The target is a HicB-like antitoxin domain-containing protein from Hyphomicrobiales.

Target sequence: MPHYIALIHKDPDSCYGVSFPDIPGVITAGDTLDEAMQQASEVLIFAAQDWTNADGSTGFRPPRTIDQLRQDPEFAEDAKDAMIAVIEFSEPAHAAE

Starting minibinder sequence: MSKKSYKQFEKEVLKDAERGKKNYGLTSEQALKNFAPAIKLGKKLNPKYEETKEYKKILKLLQ

Co-folded model of the target and the binder:
Amino acid sequence: MPHYIALIHKDPDSCYGVSFPDIPGVITAGDTLDEAMQQASEVLIFAAQDWTNADGSTGFRPPRTIDQLRQDPEFAEDAKDAMIAVIEFSEPAHAAE
Amino acid sequence: MSKKSYKQFEKEVLKDAERGKKNYGLTSEQALKNFAPAIKLGKKLNPKYEETKEYKKILKLLQ
């Protein structure tokens, strides 16, 4: 079962923002860390239902490892003040439709 | 009544908009479709989200 890396950022007067380096455009938020983690799991299930890649294929592409992500300068910059979370993704039973 | 800043959310949406279009070769239609979850949340947090400068900037990045 694949796991996707999420970055969770929080400035003092803001929500917890959740982003996924390997799933661009999938962003969610929560008022607490627990809510942000729950929203992260739920948003993956929602986004997977109609995800389209540039080549026309559907479904999320395989996740990069944390080591591969740390070599990406955009990830390295964003991760400086972020919590790094591993979000389990379970494919919906009806993902094709 | 509590006022919550969602600048972290908006910062991440802008960053992904730039990366998704330029780094992944998406068409504008594909990019808008993939960003639907973030746009849906933006509208939930601010009913006038589509009138904001932030939303308009995201659309320009996704075109």
């Amino acid at each position: 079962m694949p796991h996707y890396i999420a970055l969770i950022h929080k400035d003092p007067d803001s929500c917890y923002g959740v982003s996924f380096p390997d799933i661009p455009g999938v962003i969610t938020a929560g008022d607490t860390l627990d809510e942000a983690m729950q929203q992260a799991s739920e948003v993956l299930i929602f986004a997977a239902q109609d995800w389209t890649n540039a080549d026309g294929s559907t479904g999320f592409r395989p996740p990069r490892t944390i080591d591969q992500l740390r070599q990406d300068p955009e990830f390295a910059e964003d991760a400086k003040d972020a919590m790094i979370a591993v979000i389990e993704f379970s494919e919906p039973a009806h993902a094709a439709e | 009544m509590s006022k919550k800043s969602y600048k972290q959310f908006e910062k991440e949406v802008l960053k992904d908009a730039e990366r998704g279009k330029k780094n992944y070769g998406l068409t504008s239609e594909q990019a808008l479709k993939n960003f639907a979850p973030a746009i849906k949340l933006g509208k939930k947090l601010n009913p006038k989200y589509e009138e904001t400068k932030e939303y308009k900037k995201i659309l320009k990045l996704l075109q």

All structures and binding effects described here are predicted by computation and have not been measured in the laboratory.

## Mutant 1

The binder receives Arg19Lys/Tyr24Phe. Its Arg19 forms a salt bridge with target Glu74, while Tyr24 lies against target Pro24 and hydrogen-bonds to the Pro21 backbone. The predicted outcome for binding is essentially no change. Lys19 pairs with target Asp78 instead, and Phe24 keeps the proline contact without the hydrogen bond, suggesting that the hydroxyl is dispensable. The starting design remains the running best.

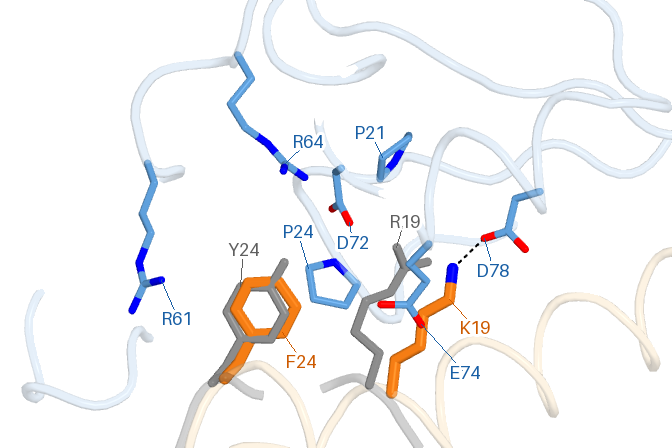
Arg19Lys/Tyr24Phe near target Pro21, Pro24, Glu74 and Asp78, with old side chains gray, new ones orange and target residues blue. Dashes in these pictures mark polar contacts in a single prediction; some don't hold up in repeat predictions, and the text doesn't count them.

## Mutant 2

Ser5Arg alters a binder loop residue whose backbone hydrogen-bonds to target Ser14 and Cys15. The mutant's predicted affinity is maintained. Arg5 rests against Cys15 without those bonds, and new contacts around target Pro21 may compensate. The edit is not kept.

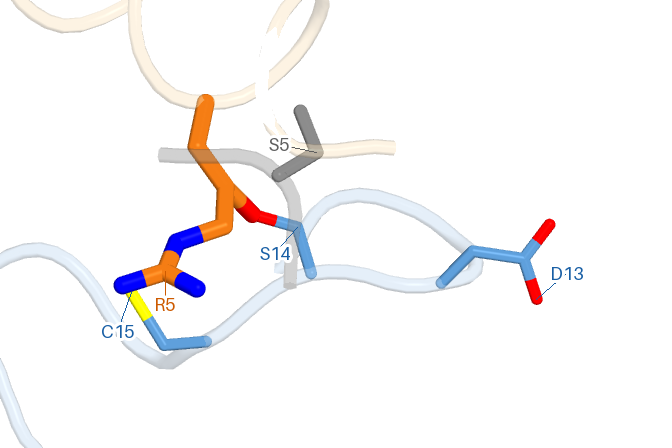
Ser5Arg beside target Asp13, Ser14 and Cys15.

## Mutant 3

Lys4Glu reverses the charge of a binder loop residue touching target Asp31. It leaves predicted binding about the same and is set aside. Glu4 only grazes target Asp13 and Ser14, so charge here seems to matter little.

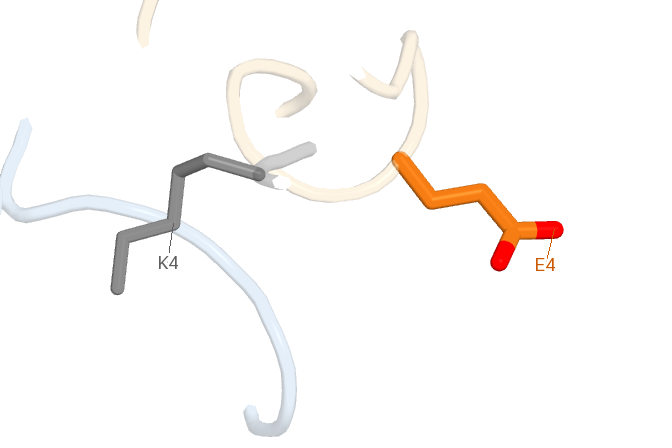
Lys4Glu, with the old binder laid onto the new pose and no target residue close enough to draw.

## Mutant 4

The binder receives Ser5Gln/Gly20Met/Tyr24Asn. Ser5 bonds to target Ser14 and Cys15, Gly20 scarcely reaches target Pro24, and Tyr24 contacts target Pro21 and Pro24. The computed outcome is no appreciable change in binding. Gln5 hydrogen-bonds to target Asp31 and Met20 covers Pro24, but Asn24 has no lasting contact. Gains and losses may cancel, and the starting design stays.

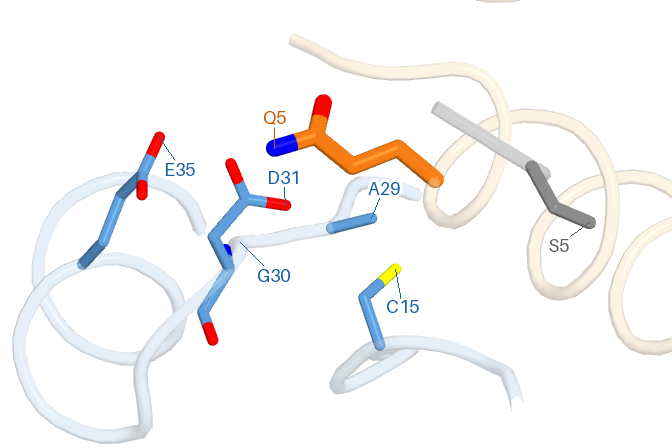
Ser5Gln near target Cys15 and Asp31, with the old binder laid onto the new pose.

## Mutant 5

Gly20Val adds a side chain in the binder's first helix, where glycine hardly meets target Pro24. Predicted affinity increases, and this mutant becomes the running best. Val20 sits against the proline ring, probably filling a small gap with nonpolar surface.

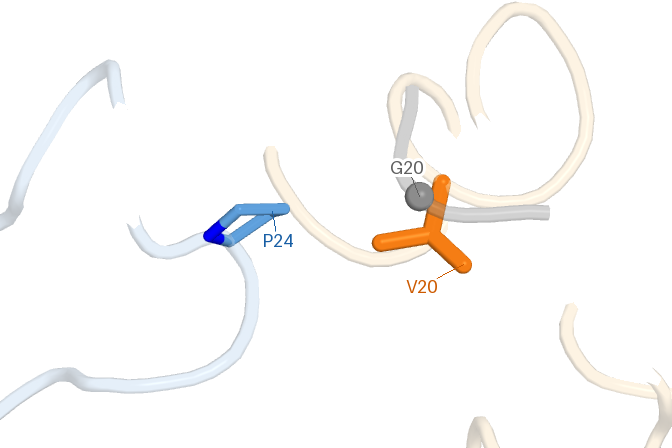
Gly20Val beside target Pro24.

## Mutant 6

Tyr6Ile replaces a binder loop residue that touches target Cys15 and hydrogen-bonds to target Asp31. The edit strengthens predicted binding and is carried forward. Ile6 only brushes target Ser14 and Cys15, while binder Lys4 and Lys15 gain contact with target Ser14 and Asp78, respectively. The contacts do not clearly explain the gain.

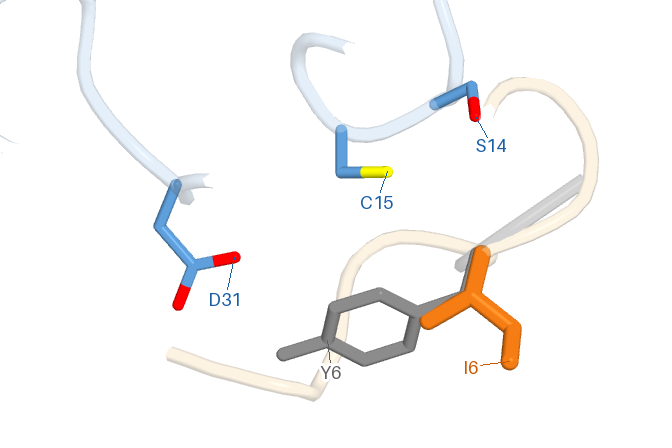
Tyr6Ile near target Ser14, Cys15 and Asp31.

## Mutant 7

The binder receives Glu12Met/Asn34Leu. Glu12, in the first helix, hydrogen-bonds to target His9 and touches Ile27; Asn34, in the second, meets target Trp51 and bonds to the Thr52 backbone. The predicted outcome is a steep decline in binding. Met12 touches target Gly17, and Leu34 target Pro24, Gly25 and Trp51. Neither side chain replaces the lost hydrogen bond, a plausible cost that cannot be assigned to one edit.

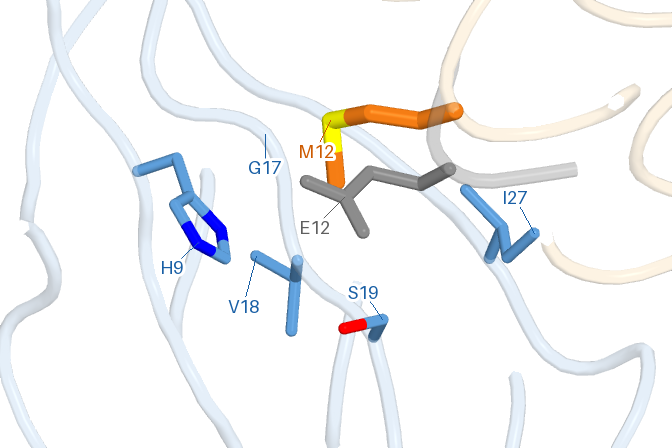
Glu12Met among target His9, Gly17, Ser19 and Ile27.

## Mutant 8

Lys7Leu/Gln8Thr/Glu12Phe alters the binder's first helix. The backbones of Lys7 and Gln8 bond to target Ser14, Gln8 also engages target His9, Lys10, Asp11 and Cys15, and Glu12 bonds to that same histidine. Predicted affinity decreases sharply. Leu7 loses contact, Thr8 touches only Ser14, and Phe12 spreads over target His9, Gly17, Val18 and Ile27. Added nonpolar contact apparently cannot make up for the lost polar network.

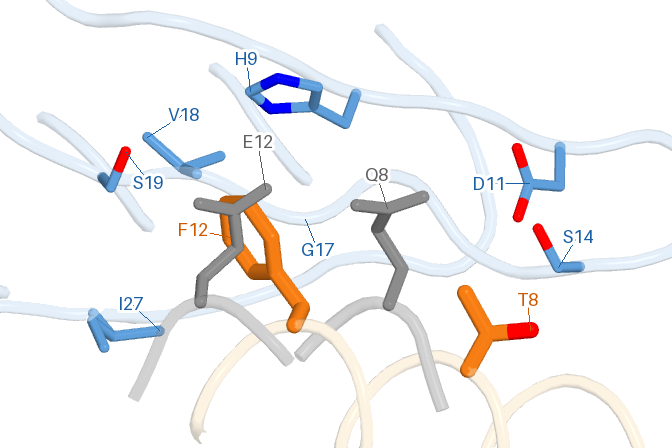
Gln8Thr/Glu12Phe near target His9, Asp11, Ser14, Gly17 and Ile27.

## Mutant 9

Gln30Ala/Asn34Glu replaces binder residues that hydrogen-bond to the backbone of target Asn53 and Thr52, respectively. The pair greatly weakens predicted binding, and the binder can no longer be placed reliably. Glutamate may be unwelcome beside backbone carbonyls, to which it cannot donate a hydrogen bond, but no dependable contacts are available to check this.

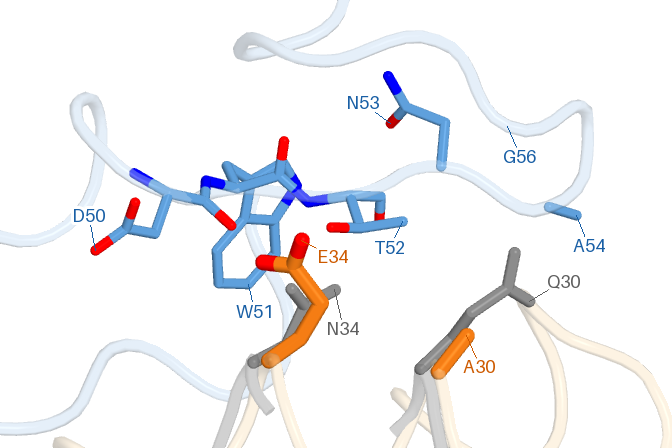
Gln30Ala/Asn34Glu laid onto the earlier design's pose, near target Asp50, Trp51, Thr52 and Asn53.

## Mutant 10

The binder receives Asp16Glu/Asn34Arg. Asp16 touches target Pro24 and Ile27 and bonds to the Gly25 backbone, while Asn34 engages target Trp51 and Thr52. The modelled outcome is improved binding, and both edits enter the running best. Glu16 preserves the Gly25 bond, and Arg34 hydrogen-bonds to the backbones of both Pro24 and Thr52. Bridging these two target loops may help, although neither edit is tested alone.

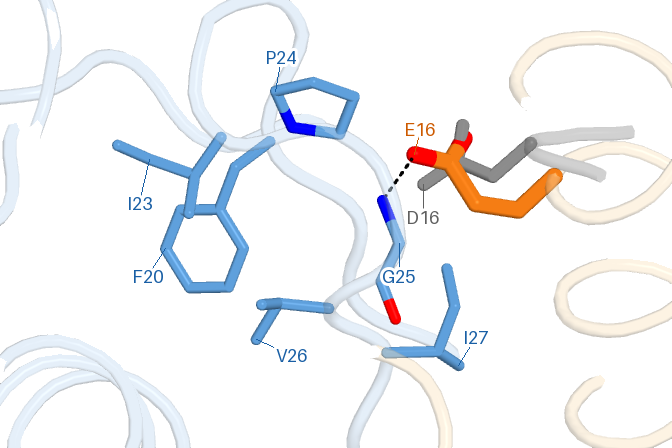
Asp16Glu near target Pro24, Gly25 and Ile27.

## Mutant 11

Lys15Thr replaces the binder lysine that forms a salt bridge with target Asp78. The mutant's predicted affinity decreases. Thr15, short and uncharged, makes no persistent contact, so the missing ion pair is the likely cause.

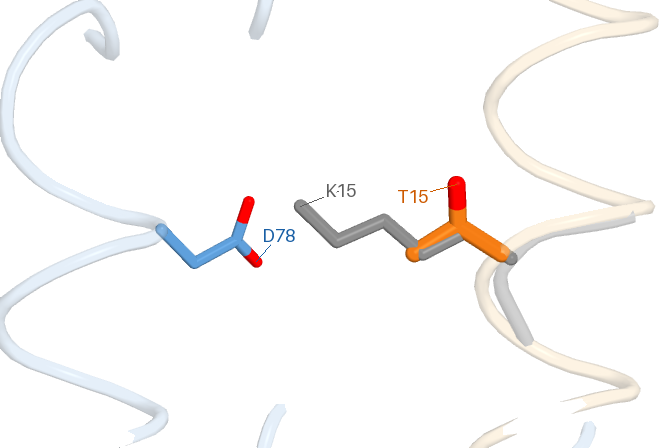
Lys15Thr opposite target Asp78.

## Mutant 12

Glu12Thr/Gln30Leu/Tyr49Phe spans the binder. Glu12 bonds to target His9 and touches Gly17 and Ile27, Gln30 skims target Thr52 to Ala54, and Tyr49 has no consistent partner. The combination strengthens predicted binding and becomes the running best. Thr12 keeps only Ile27, while Leu30 and Phe49 remain peripheral. Binder Phe9, Asn23 and Phe35 gain contacts with target Thr28, Glu74 and Ile27, respectively. A smaller residue 12 may let the binder settle against the target's strands, but its share is unresolved.

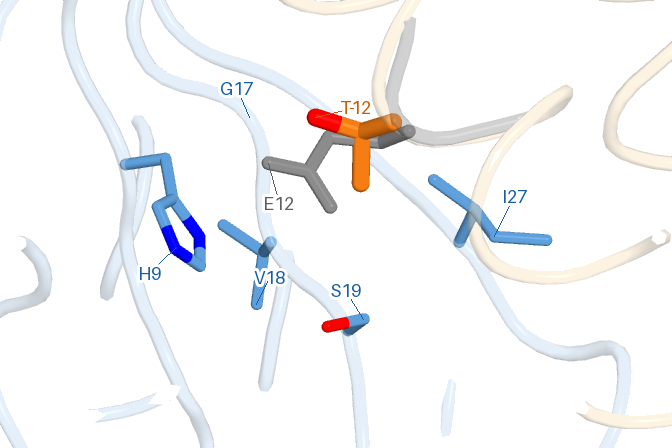
Glu12Thr among target His9, Gly17, Ser19 and Ile27.

## Mutant 13

The binder receives Tyr24Asp in the loop between its first two helices, where tyrosine leans on target Pro24. The predicted outcome is a decline in binding. Asp24 still touches the proline. Since phenylalanine and asparagine are tolerated in earlier combinations, negative charge near an acidic target surface may matter more than loss of the ring.

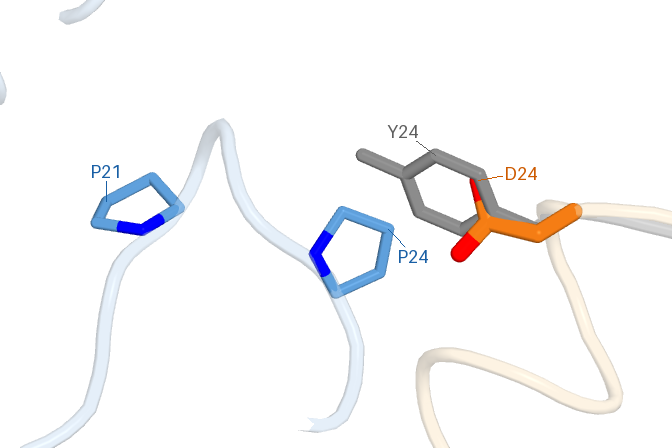
Tyr24Asp beside target Pro21 and Pro24.

## Mutant 14

Ser5Glu/Arg34Leu changes binder Ser5, whose backbone bonds to target Ser14 and Cys15, and binder Arg34, which lies against target Trp51 and bonds to Thr52. Computed affinity decreases greatly, and no trustworthy bound arrangement emerges. Leu34 also appears in mutant 7, which casts suspicion on the loss of a hydrogen-bond donor there without isolating it.

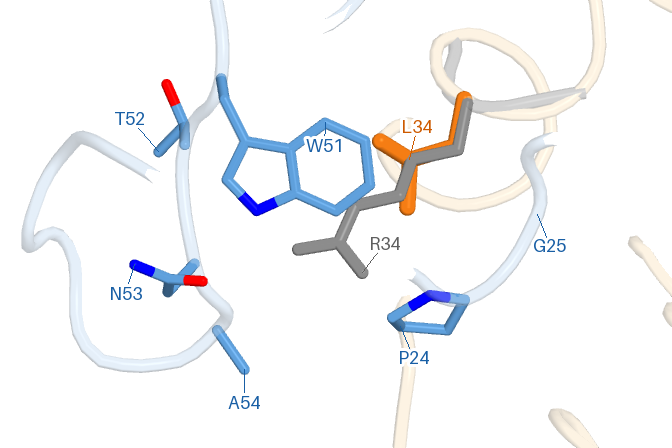
Arg34Leu laid onto the earlier design's pose, near target Pro24, Gly25, Trp51 and Thr52.

## Mutant 15

Arg34Glu alone reverses the charge of the binder residue contacting target Trp51 and the Thr52 backbone. It severely weakens predicted binding. The binder shifts, Glu34 makes only glancing contact, and the backbone bonds to target Ser14 and Cys15 disappear. This site appears to need a hydrogen-bond donor and to accommodate a carboxylate poorly.

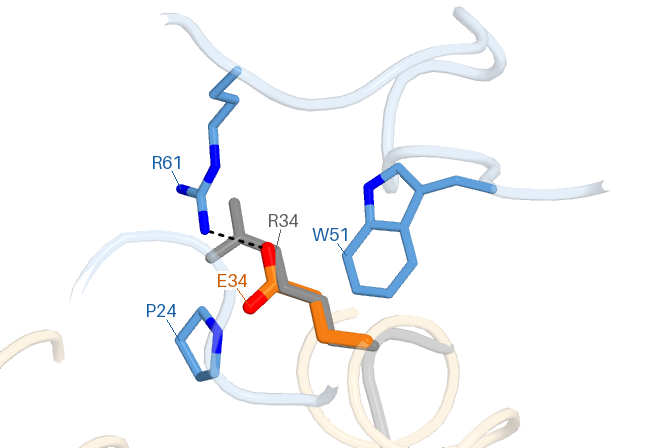
Arg34Glu near target Pro24, Trp51 and Arg61, with the old binder laid onto the new pose.

## Mutant 16

The binder receives Arg19Gln. In the running best, Arg19 hydrogen-bonds to the backbones of target Phe20 and Pro21 and touches target Glu74. The predicted outcome is a large decline in binding. Gln19 bonds to target Asp78 instead, and the binder's N-terminal contacts rearrange. Given the tolerance of lysine in mutant 1, a long, positive side chain is probably what this acidic patch requires.

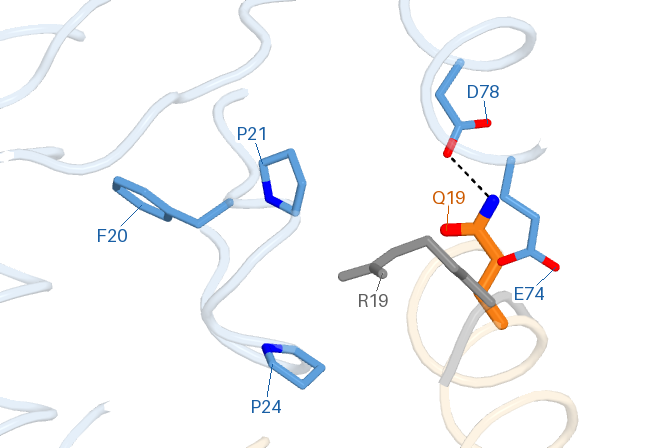
Arg19Gln among target Phe20, Pro21, Glu74 and Asp78.

## Mutant 17

Met1Asn/Val20Tyr changes the binder's first residue, which has no stable contact, and the valine resting on target Pro24. Predicted affinity decreases. Asn1 stays unengaged and Tyr20 still meets Pro24, but binder Glu16 and Arg19 lose their bonds to target Gly25 and Phe20, respectively. The rigid ring may displace its neighbours in a way that valine or flexible methionine does not, although its effect is not isolated.

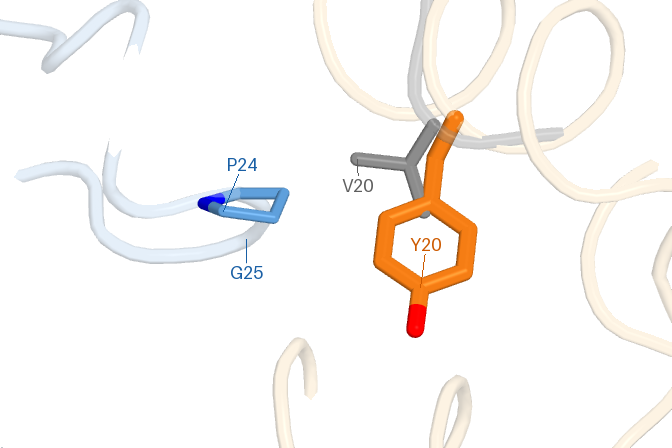
Val20Tyr beside target Pro24 and Gly25.

## Mutant 18

Phe35Val shrinks a residue of the binder's second helix that covers target Gly25 and Ile27. The edit greatly weakens modelled binding. Val35 reaches only Gly25, and the binder's N-terminal hydrogen bonds rearrange. Valine is probably too short to bury the hydrophobic surface of Ile27.

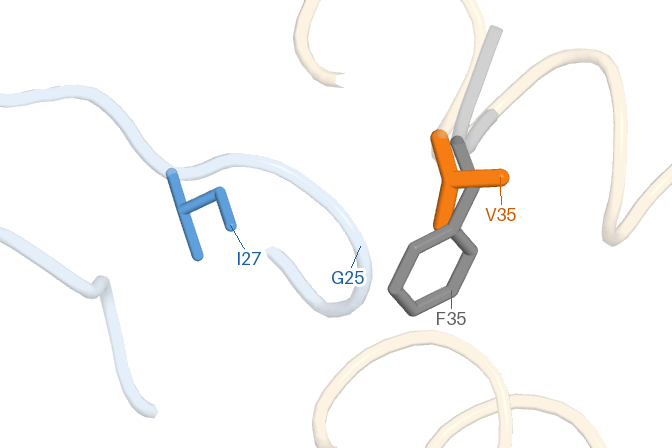
Phe35Val beside target Gly25 and Ile27.

## Mutant 19

The binder receives Thr12Ile/Arg19Glu. Thr12 touches target Ile27, and Arg19 engages target Phe20, Pro21 and Glu74. The predicted outcome is a steep decline in binding. Ile12 contacts target Gly17 instead, while Glu19 loses the backbone bonds and sits close to target Glu74 and Asp78. Charge repulsion is a likely cause, though Ile12 may also contribute.

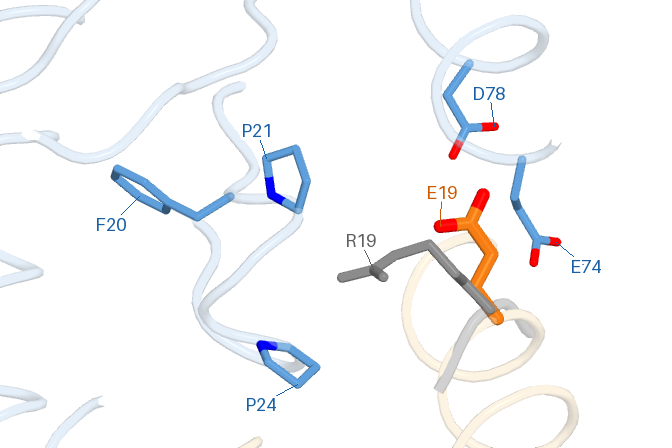
Arg19Glu among target Phe20, Pro21, Glu74 and Asp78.

## Final design and target preferences

The best design overall is mutant 12, which carries Tyr6Ile/Glu12Thr/Asp16Glu/Gly20Val/Gln30Leu/Asn34Arg/Tyr49Phe. It is predicted to bind far better than the starting design, with a confidently modelled interface.

Final sequence: MSKKSIKQFEKTVLKEAERVKKNYGLTSELALKRFAPAIKLGKKLNPKFEETKEYKKILKLLQ

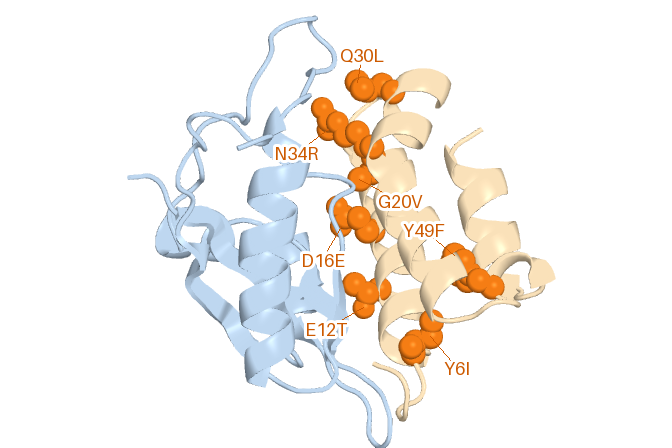
The final complex, with the target pale blue, the binder pale orange and side chains that differ from the start shown as orange spheres.

The predictions favor a largely hydrophobic centre over target Ile27, formed by binder Phe9, Thr12, Val13, Phe35 and Ala38, with a large side chain at position 35. Beside it, compact Val20 and an uncharged residue 24 cover target Pro24.

Around this centre, they favor polar partners. Binder Lys15 and Arg19 supply positive charge near target Asp78 and Glu74. Binder Glu16 and Arg19 hydrogen-bond to the target's loop backbone, and position 34 suits a donor such as arginine, lying against target Trp51 and bonding to Thr52. Binder residues 5, 7 and 8 hold the target loop around Ser14, largely through their backbones, and positions 4 and 5 accept some substitution.

The predictions argue against acidic residues at binder positions 19, 24 and 34, against removing the positive charge at 15 or 19, and against shrinking Phe35. With less certainty, because the edits occur only in combination, they also disfavor leucine at 34, tyrosine at 20 and bulky nonpolar residues at 12.